# Designing an antibody against 8-oxo-dGTP diphosphatase

The target was 8-oxo-dGTP diphosphatase: MKPGIDFPGVGVGLAILRDGKLLLYKRMRPPEVGFWNIVGGKVDVLEPAEQAARREAEEETGLTIGKVEFVSVTEQIVAADRQHWVSLLYKTTDISGEASLTEPDKLSDFGWFELDNLPQPLSAFTKAILPHLP

The starting antibody Fv, numbered sequentially along each chain: VH: QVQLVQSGAEVKKPGSSVKVSCKASGGTSTNYFIHWVRQAPGQGLEWIGRIFPGTGFTNYNQKFKGRATITADKSTSTAYMELSSLRSEDTAVYYCARNAPVSFSYLAYWGQGTLVTVSS VL: QIQLTQSPSSLSASVGDRVTITCSASSSNNIIYWYQQKPGKAPKAWIYYTNNLASGVPSRFSGSGSGTDYTLTISSLQPEDFATYYCQQLEGNLITFGGGTKVEIK

Predicted complex (target, then binder):
Amino acid sequence: MKPGIDFPGVGVGLAILRDGKLLLYKRMRPPEVGFWNIVGGKVDVLEPAEQAARREAEEETGLTIGKVEFVSVTEQIVAADRQHWVSLLYKTTDISGEASLTEPDKLSDFGWFELDNLPQPLSAFTKAILPHLP
Amino acid sequence: QVQLVQSGAEVKKPGSSVKVSCKASGGTSTNYFIHWVRQAPGQGLEWIGRIFPGTGFTNYNQKFKGRATITADKSTSTAYMELSSLRSEDTAVYYCARNAPVSFSYLAYWGQGTLVTVSS
Amino acid sequence: QIQLTQSPSSLSASVGDRVTITCSASSSNNIIYWYQQKPGKAPKAWIYYTNNLASGVPSRFSGSGSGTDYTLTISSLQPEDFATYYCQQLEGNLITFGGGTKVEIK
Repeated sequence: MKPGIDFPGVGVGLAILRDGKLLLYKRMRPPEVGFWNIVGGKVDVLEPAEQAARREAEEETGLTIGKVEFVSVTEQIVAADRQHWVSLLYKTTDISGEASLTEPDKLSDFGWFELDNLPQPLSAFTKAILPHLP
Repeated sequence: QVQLVQSGAEVKKPGSSVKVSCKASGGTSTNYFIHWVRQAPGQGLEWIGRIFPGTGFTNYNQKFKGRATITADKSTSTAYMELSSLRSEDTAVYYCARNAPVSFSYLAYWGQGTLVTVSS
Repeated sequence: QIQLTQSPSSLSASVGDRVTITCSASSSNNIIYWYQQKPGKAPKAWIYYTNNLASGVPSRFSGSGSGTDYTLTISSLQPEDFATYYCQQLEGNLITFGGGTKVEIK
């Protein structure tokens, strides 16, 4: 059985800010191929959601993530793709290290963007978190 | 300082292959793409493809699929681009370039170029 | 097959002139990079993320644009600005360059 397909999946997203800039990556895999997204992923069985957000971000960016702040819940219900996700969104400025994206088969590009000059098109998760960023 | 040093000029006959090397030095990050870009005489820049040396992941301009092979040797910090079945229109300067930490697509560092001349 | 359309292909201008080079993308993608190339030399990174100057680029250079249309502007052309300028984008996972704009100083 597959989360998000055979039953609603639980996801997380983390908006990472440094010097007022948002870290985004350009997706190479469904859903939303070619869309700019915040880092995130699935919550594993027996894993707290906040820990999942930190873990996925550290795996994807190579950054060390400290405190994260819960922001909101968002849902993605896409009948055409037979996808259903309930996702917890977090934000943080408590990071250290240099971003070093290690999964070039999952993303075609990344960058740190000013909040008033974001790349297009933006993912649903990115759009959902934007109103909660400074 | 990131520096990219390429192998020397080559003269090749039609139908043969060429393999150009690009040795990176300086910098501390291993998570970067090496891109290959060529420029025919009097012409613009044409992207051939890229490799991520850490994993060996590659992707290519479709024009060169089947003829171009990009490889890397992490132990020597050297990337290679091999172009097979050479034709006269493959005469060009071949550049390697590396991204900076801000983006995979920002070709911040460039090699000096390698002239490949294809003539009979 | 995806290309950026640059215009003009060449131009001549006097020292002190304002010069504008345009770059049109086939789809709405808001990230354009610019490169300067002088004869016999490798390209140099010039502008990233549409409007950020690379280290060492003079402040007379600027980039702007959104959607499909982007510009590189030289506010007051100097003799050392003689070069060909290329725009570049990522479309999908493919890098594409514009055809270039050669700037000649009268």

All structures and binding outcomes here were predicted by computer, and none was measured in an experiment.

## 1. Light-chain Gly92Leu + Asn93Asp

The first mutant changed two neighbors in CDR-L3. Gly92 hydrogen-bonded through its backbone to the target's Ser108, and Asn93 rested against the target's Met28.

Predicted binding was improved, and the mutant became the working design. Leu92 kept the backbone bond and joined Asp93 against Met28. Leucine's nonpolar side chain suits a methionine and may explain the gain, but neither substitution was tried alone.

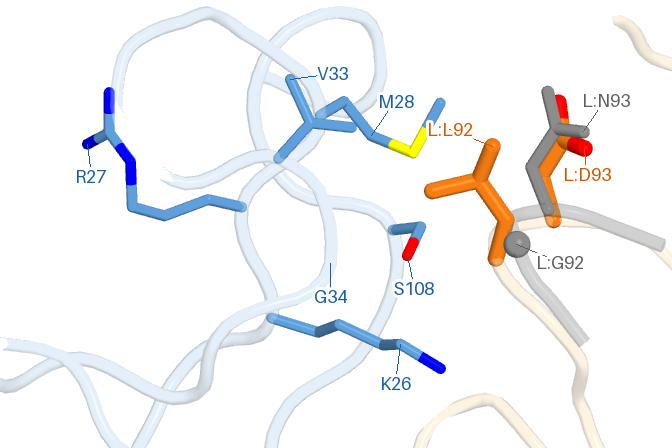
Light-chain Gly92Leu + Asn93Asp, with old side chains in gray, new ones in orange, and target residues including Met28 and Ser108 in blue. Only one of the repeated predictions is pictured each time, with dashes for its possible hydrogen bonds; a bond that most other predictions lack is treated as absent in the text.

## 2. Heavy-chain Phe52His

Phe52, in CDR-H2, lay against the target's Pro104. Histidine offered a smaller, more polar ring.

The mutant came out far behind the working design in the prediction, with no reliable binding pose. Aromatic faces pack well on proline, and histidine probably made a poor stand-in for the larger, nonpolar ring.

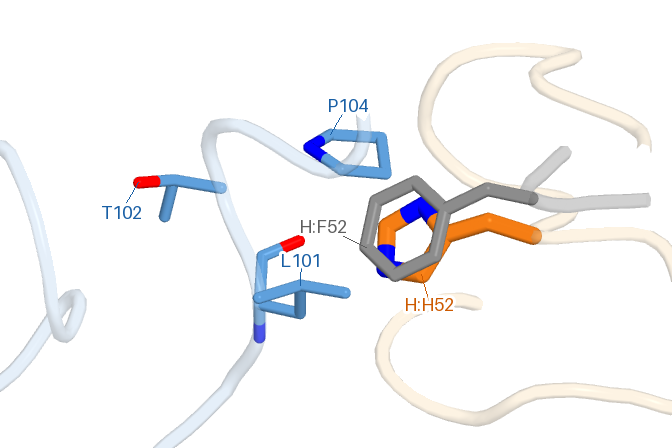
Heavy-chain Phe52His beside the target's Leu101, Thr102 and Pro104.

## 3. Heavy-chain Ser105Asn

In CDR-H3, Ser105 hydrogen-bonded to the target's Asp109 through both its side chain and its backbone.

Asparagine here was strongly disfavored by the calculation, which could not place the antibody with confidence. Asparagine also donates hydrogen bonds, but its longer reach may not fit a spot where the backbone already meets the aspartate.

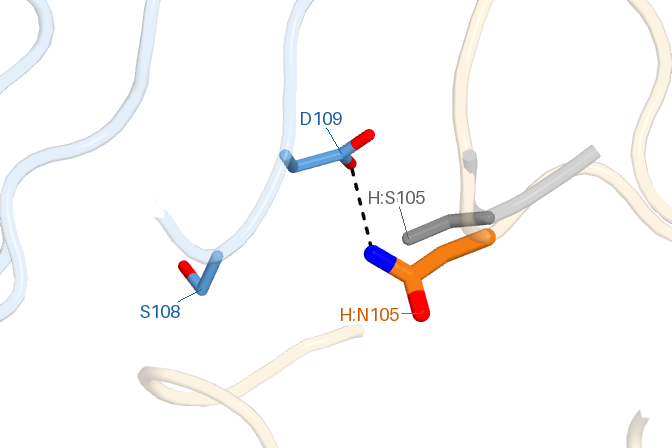
Heavy-chain Ser105Asn with the target's Ser108 and Asp109.

## 4. Light-chain Leu92Ala

This substitution trimmed Leu92, which touched the target's Met28 and made a backbone hydrogen bond to its Ser108.

Predicted binding was sharply reduced, and no dependable pose emerged. Lost packing on Met28 is a plausible cause. Size cannot be the whole story, however, since the starting design docked with glycine here, albeit next to Asn93.

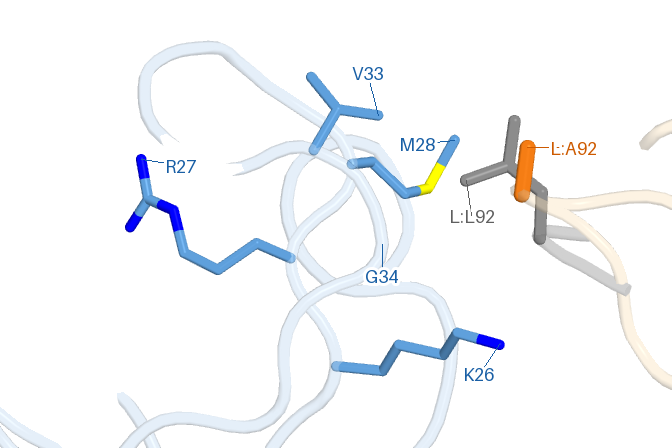
Light-chain Leu92Ala near the target's Lys26, Met28 and Val33.

## 5. Heavy-chain Phe104Leu

Phe104 of CDR-H3 nestled among the target's Leu101, Asp109 and Phe110, with a backbone hydrogen bond to Asp109.

Leucine was predicted to destabilize the complex severely, leaving its geometry uncertain. Hydrophobicity alone was apparently not enough, and the site probably needs a broad, flat ring.

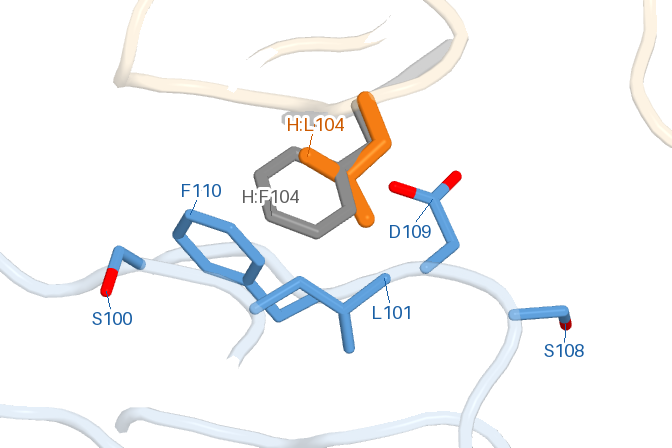
Heavy-chain Phe104Leu among the target's Leu101, Asp109 and Phe110.

## 6. Heavy-chain Ser103Met + Ser105Ala

Both of these CDR-H3 serines hydrogen-bonded to the target's Asp109, and both were exchanged for nonpolar residues.

The pair fell far behind in the prediction and gave no trustworthy structure. Removing the hydroxyls likely left the aspartate's charge short of partners, though the cost cannot be divided between the substitutions.

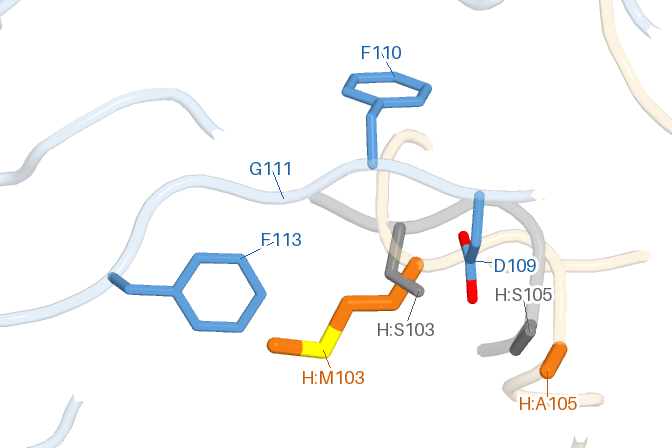
Heavy-chain Ser103Met + Ser105Ala by the target's Asp109, Phe110 and Phe113.

## 7. Heavy-chain Val102Met + Ser103Tyr

Two adjacent CDR-H3 residues were enlarged. Val102 only grazed the target's Phe110, Gly111 and Trp112, while Ser103 hydrogen-bonded to its Asp109.

The calculation strongly disfavored this mutant and found no convincing pose. Tyrosine carries its hydroxyl much farther out than serine, so it may have broken the bond or crowded the loop. The methionine could also have contributed.

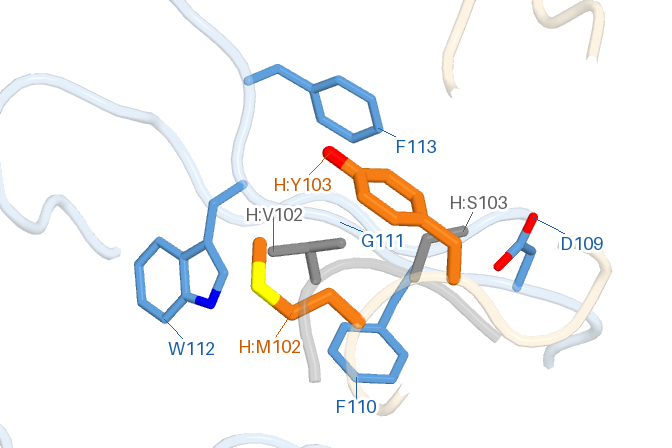
Heavy-chain Val102Met + Ser103Tyr along the target's strand from Asp109 to Phe113.

## 8. Heavy-chain Phe52Ser + Pro101Trp

This mutant removed an aromatic ring from CDR-H2 and added one to CDR-H3. Phe52 leaned on the target's Pro104, and Pro101 just reached the target's Phe110.

Predicted binding was reduced. Trp101 settled against the target's Trp112, but Ser52 made no consistent contact. Heavy-chain Phe33 also left Pro104, and heavy-chain Ser103 lost its bond to the target's Asp109. The new packing apparently did not repay these losses.

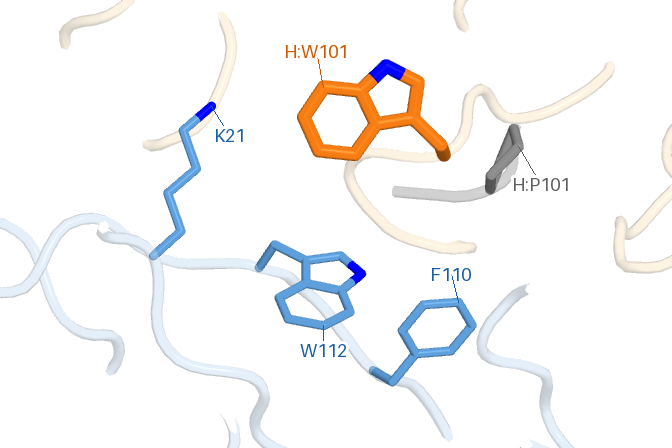
Heavy-chain Pro101Trp with the target's Lys21, Phe110 and Trp112.

## 9. Light-chain Ile31Pro + Leu92Asn

Ile31, in CDR-L1, sat on a hydrophobic target patch formed by Trp36, Phe113 and Pro119. Leu92 contacted the target's Met28 and Ser108.

The mutant came out behind in the prediction. Pro31 retained only Phe113, and Asn92 gave up both the packing and the backbone bond, merely brushing the target's Lys26. New contacts elsewhere, including a hydrogen bond from light-chain Asn52 to the target's Lys21, did not compensate. A polar amide probably suited Met28 poorly, but this mutant alone could not separate the two effects.

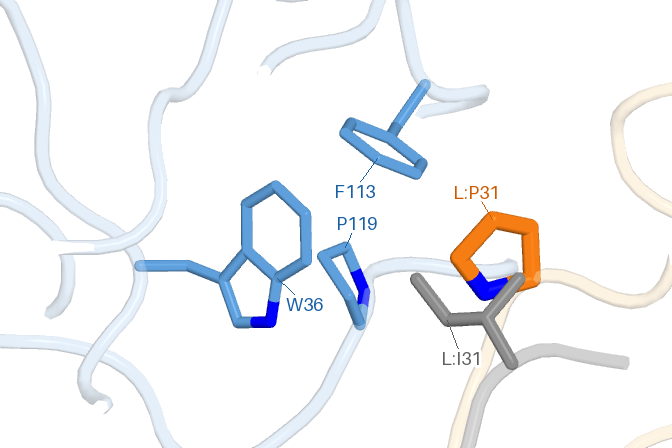
Light-chain Ile31Pro facing the target's Trp36, Phe113 and Pro119.

## 10. Heavy-chain Pro101Thr

Threonine replaced Pro101, which made only glancing contact with the target's Phe110.

Predicted binding was essentially unchanged, and the working design kept its proline. Thr101 skimmed the target's Glu98, Phe110 and Trp112, while heavy-chain Ser103 lost its bond to the target's Asp109. Position 101 seemed peripheral, and that particular bond seemed dispensable in this setting.

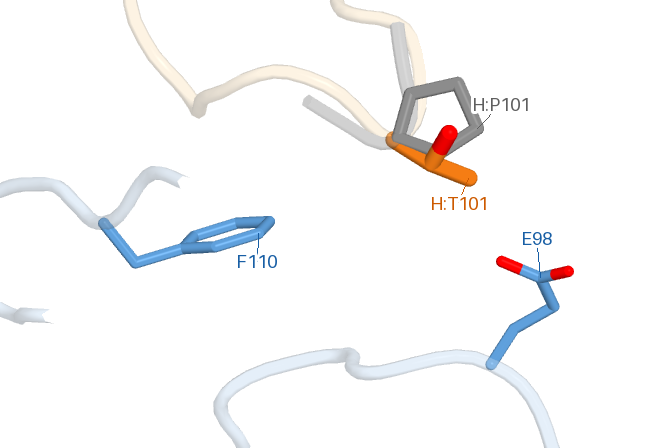
Heavy-chain Pro101Thr near the target's Glu98 and Phe110.

## 11. Light-chain Ile31Pro

Here proline was introduced with Leu92 left in place. It again replaced the isoleucine lying on the target's Trp36, Phe113 and Pro119.

The substitution was favored by the calculation and entered the working design. Pro31 covered the same patch, light-chain Asn29 gained a backbone-to-backbone hydrogen bond with the target's Gln120, and light-chain Asn30 bonded to the target's Lys26. Proline restricts the backbone and may have positioned the loop for these bonds. The result also pointed to Leu92Asn as the likely liability in mutant 9.

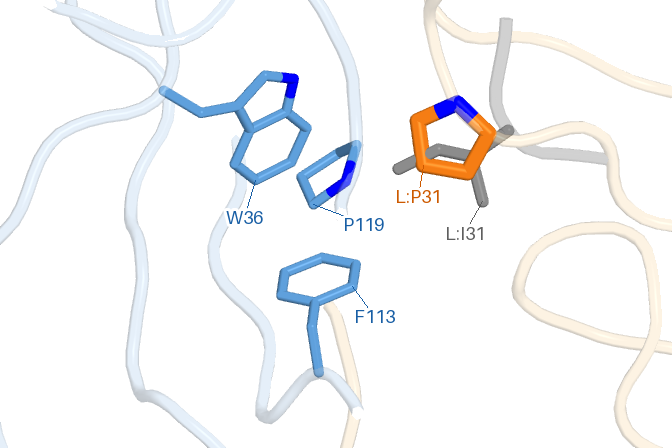
Light-chain Ile31Pro against the target's Trp36, Phe113 and Pro119.

## 12. Heavy-chain Phe33Leu

Phe33, in CDR-H1, was one of the aromatic residues surrounding the target's Pro104.

With leucine there, predicted binding was greatly reduced relative to the new working design. Leu33 found no lasting contact, and heavy-chain Asn31, Phe52 and Phe104 let go of the target's Ser100, Thr102 and Leu107, respectively, although other contacts appeared. Leucine probably lacked the reach and flat face to hold the proline.

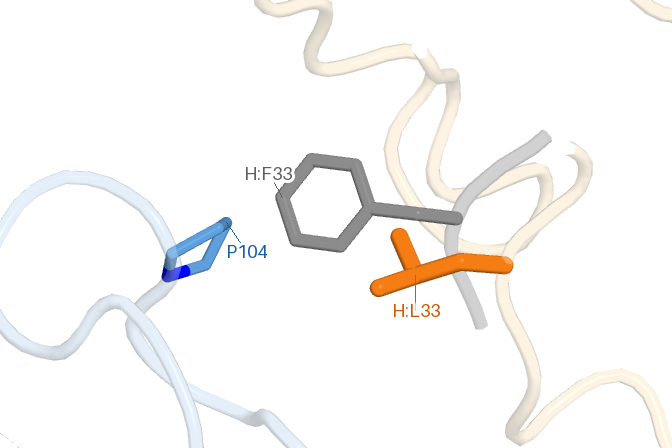
Heavy-chain Phe33Leu next to the target's Pro104.

## 13. Heavy-chain Pro101Ala + light-chain Leu92Val

Pro101 lightly touched the target's Phe110. Leu92 lay against the target's Met28, its backbone bonded to Ser108.

Together the substitutions were predicted to destabilize the complex markedly. The local contacts did not explain this: Ala101 still grazed Phe110, and Val92 kept leucine's partners while adding the target's Val33. Farther away, the same contacts with Ser100, Thr102 and Leu107 vanished as in mutant 12, suggesting a shift that either substitution could have caused.

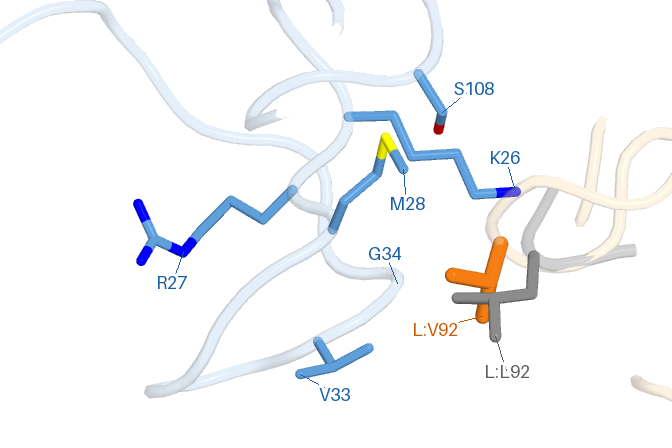
Light-chain Leu92Val with the target's Met28, Val33 and Ser108.

## 14. Light-chain Asn30Gln + Leu90Trp

Asn30 of CDR-L1 hydrogen-bonded to the target's Lys26 and Trp36. Leu90 of CDR-L3 rested on the target's Ser108 and Asp109.

This mutant trailed far behind in the prediction, without a credible docked arrangement. Tryptophan may have been too bulky beside the target's strand, or glutamine's extra carbon may have displaced the amide from its partners.

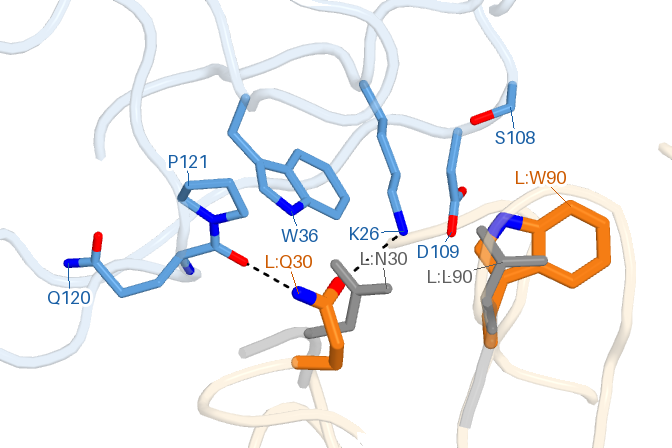
Light-chain Asn30Gln + Leu90Trp near the target's Lys26, Trp36, Ser108 and Asp109.

## 15. Heavy-chain Val102Asp

Aspartate put a negative charge where Val102 had loosely contacted the target's Phe110, Gly111 and Trp112.

The mutant came out ahead in the prediction and became the working design. Asp102 formed a salt bridge with the target's Arg18, and both hydrogen-bonded to and packed against Trp112. Light-chain Tyr49 lost its bond to the Trp112 backbone, but pairing a carboxylate with a nearby positive charge probably outweighed that.

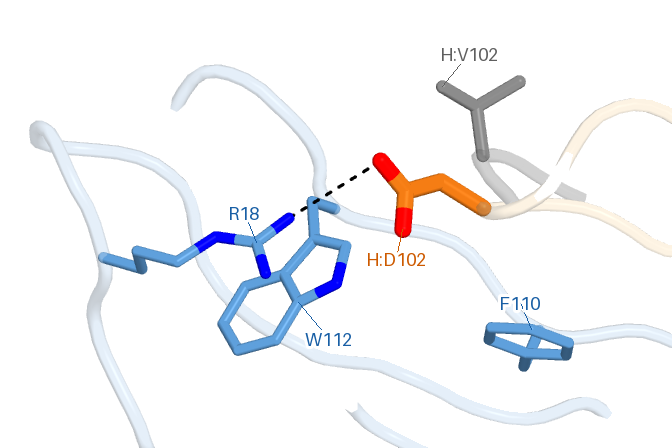
Heavy-chain Val102Asp with the target's Arg18, Phe110 and Trp112.

## The final design

The best design combined heavy-chain Val102Asp with light-chain Ile31Pro + Gly92Leu + Asn93Asp. Its predicted binding was much improved over the start, although the modelled interface carried only moderate confidence.

Its sequence was: VH: QVQLVQSGAEVKKPGSSVKVSCKASGGTSTNYFIHWVRQAPGQGLEWIGRIFPGTGFTNYNQKFKGRATITADKSTSTAYMELSSLRSEDTAVYYCARNAPDSFSYLAYWGQGTLVTVSS VL: QIQLTQSPSSLSASVGDRVTITCSASSSNNPIYWYQQKPGKAPKAWIYYTNNLASGVPSRFSGSGSGTDYTLTISSLQPEDFATYYCQQLELDLITFGGGTKVEIK

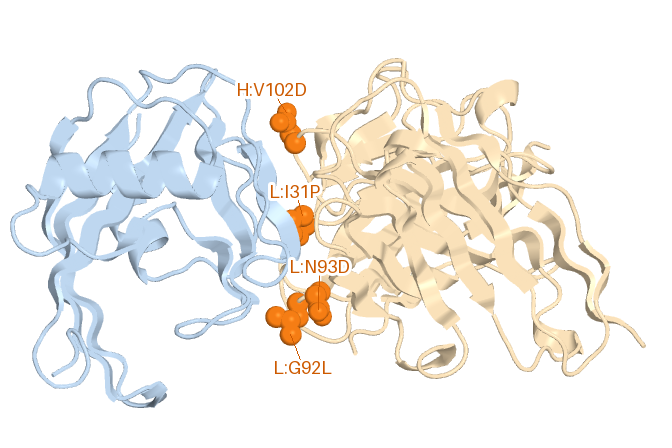
The whole final complex, with the target in pale blue, the antibody in pale orange, and side chains that differ from the start as orange spheres.

## What this target wants from a binder

The predictions favored a close fit between CDR-H3 and the target's strand around Asp109: small hydroxyl side chains at heavy-chain 103 and 105, phenylalanine at 104, and aspartate at 102 to meet the target's Arg18 and Trp112. Around the target's Pro104, they favored phenylalanines at heavy-chain 33 and 52, accompanied by the untested Phe57.

On the light chain, they favored proline at 31 against the target's Trp36 and Pro119, and leucine at 92, alongside Asp93, against its Met28.

They disfavored replacing the tested phenylalanines with smaller residues, shortening light-chain Leu92 or making it polar, and mutants that enlarged the residues touching Asp109. The predicted gains came from keeping that core intact and adding well-matched contacts around it.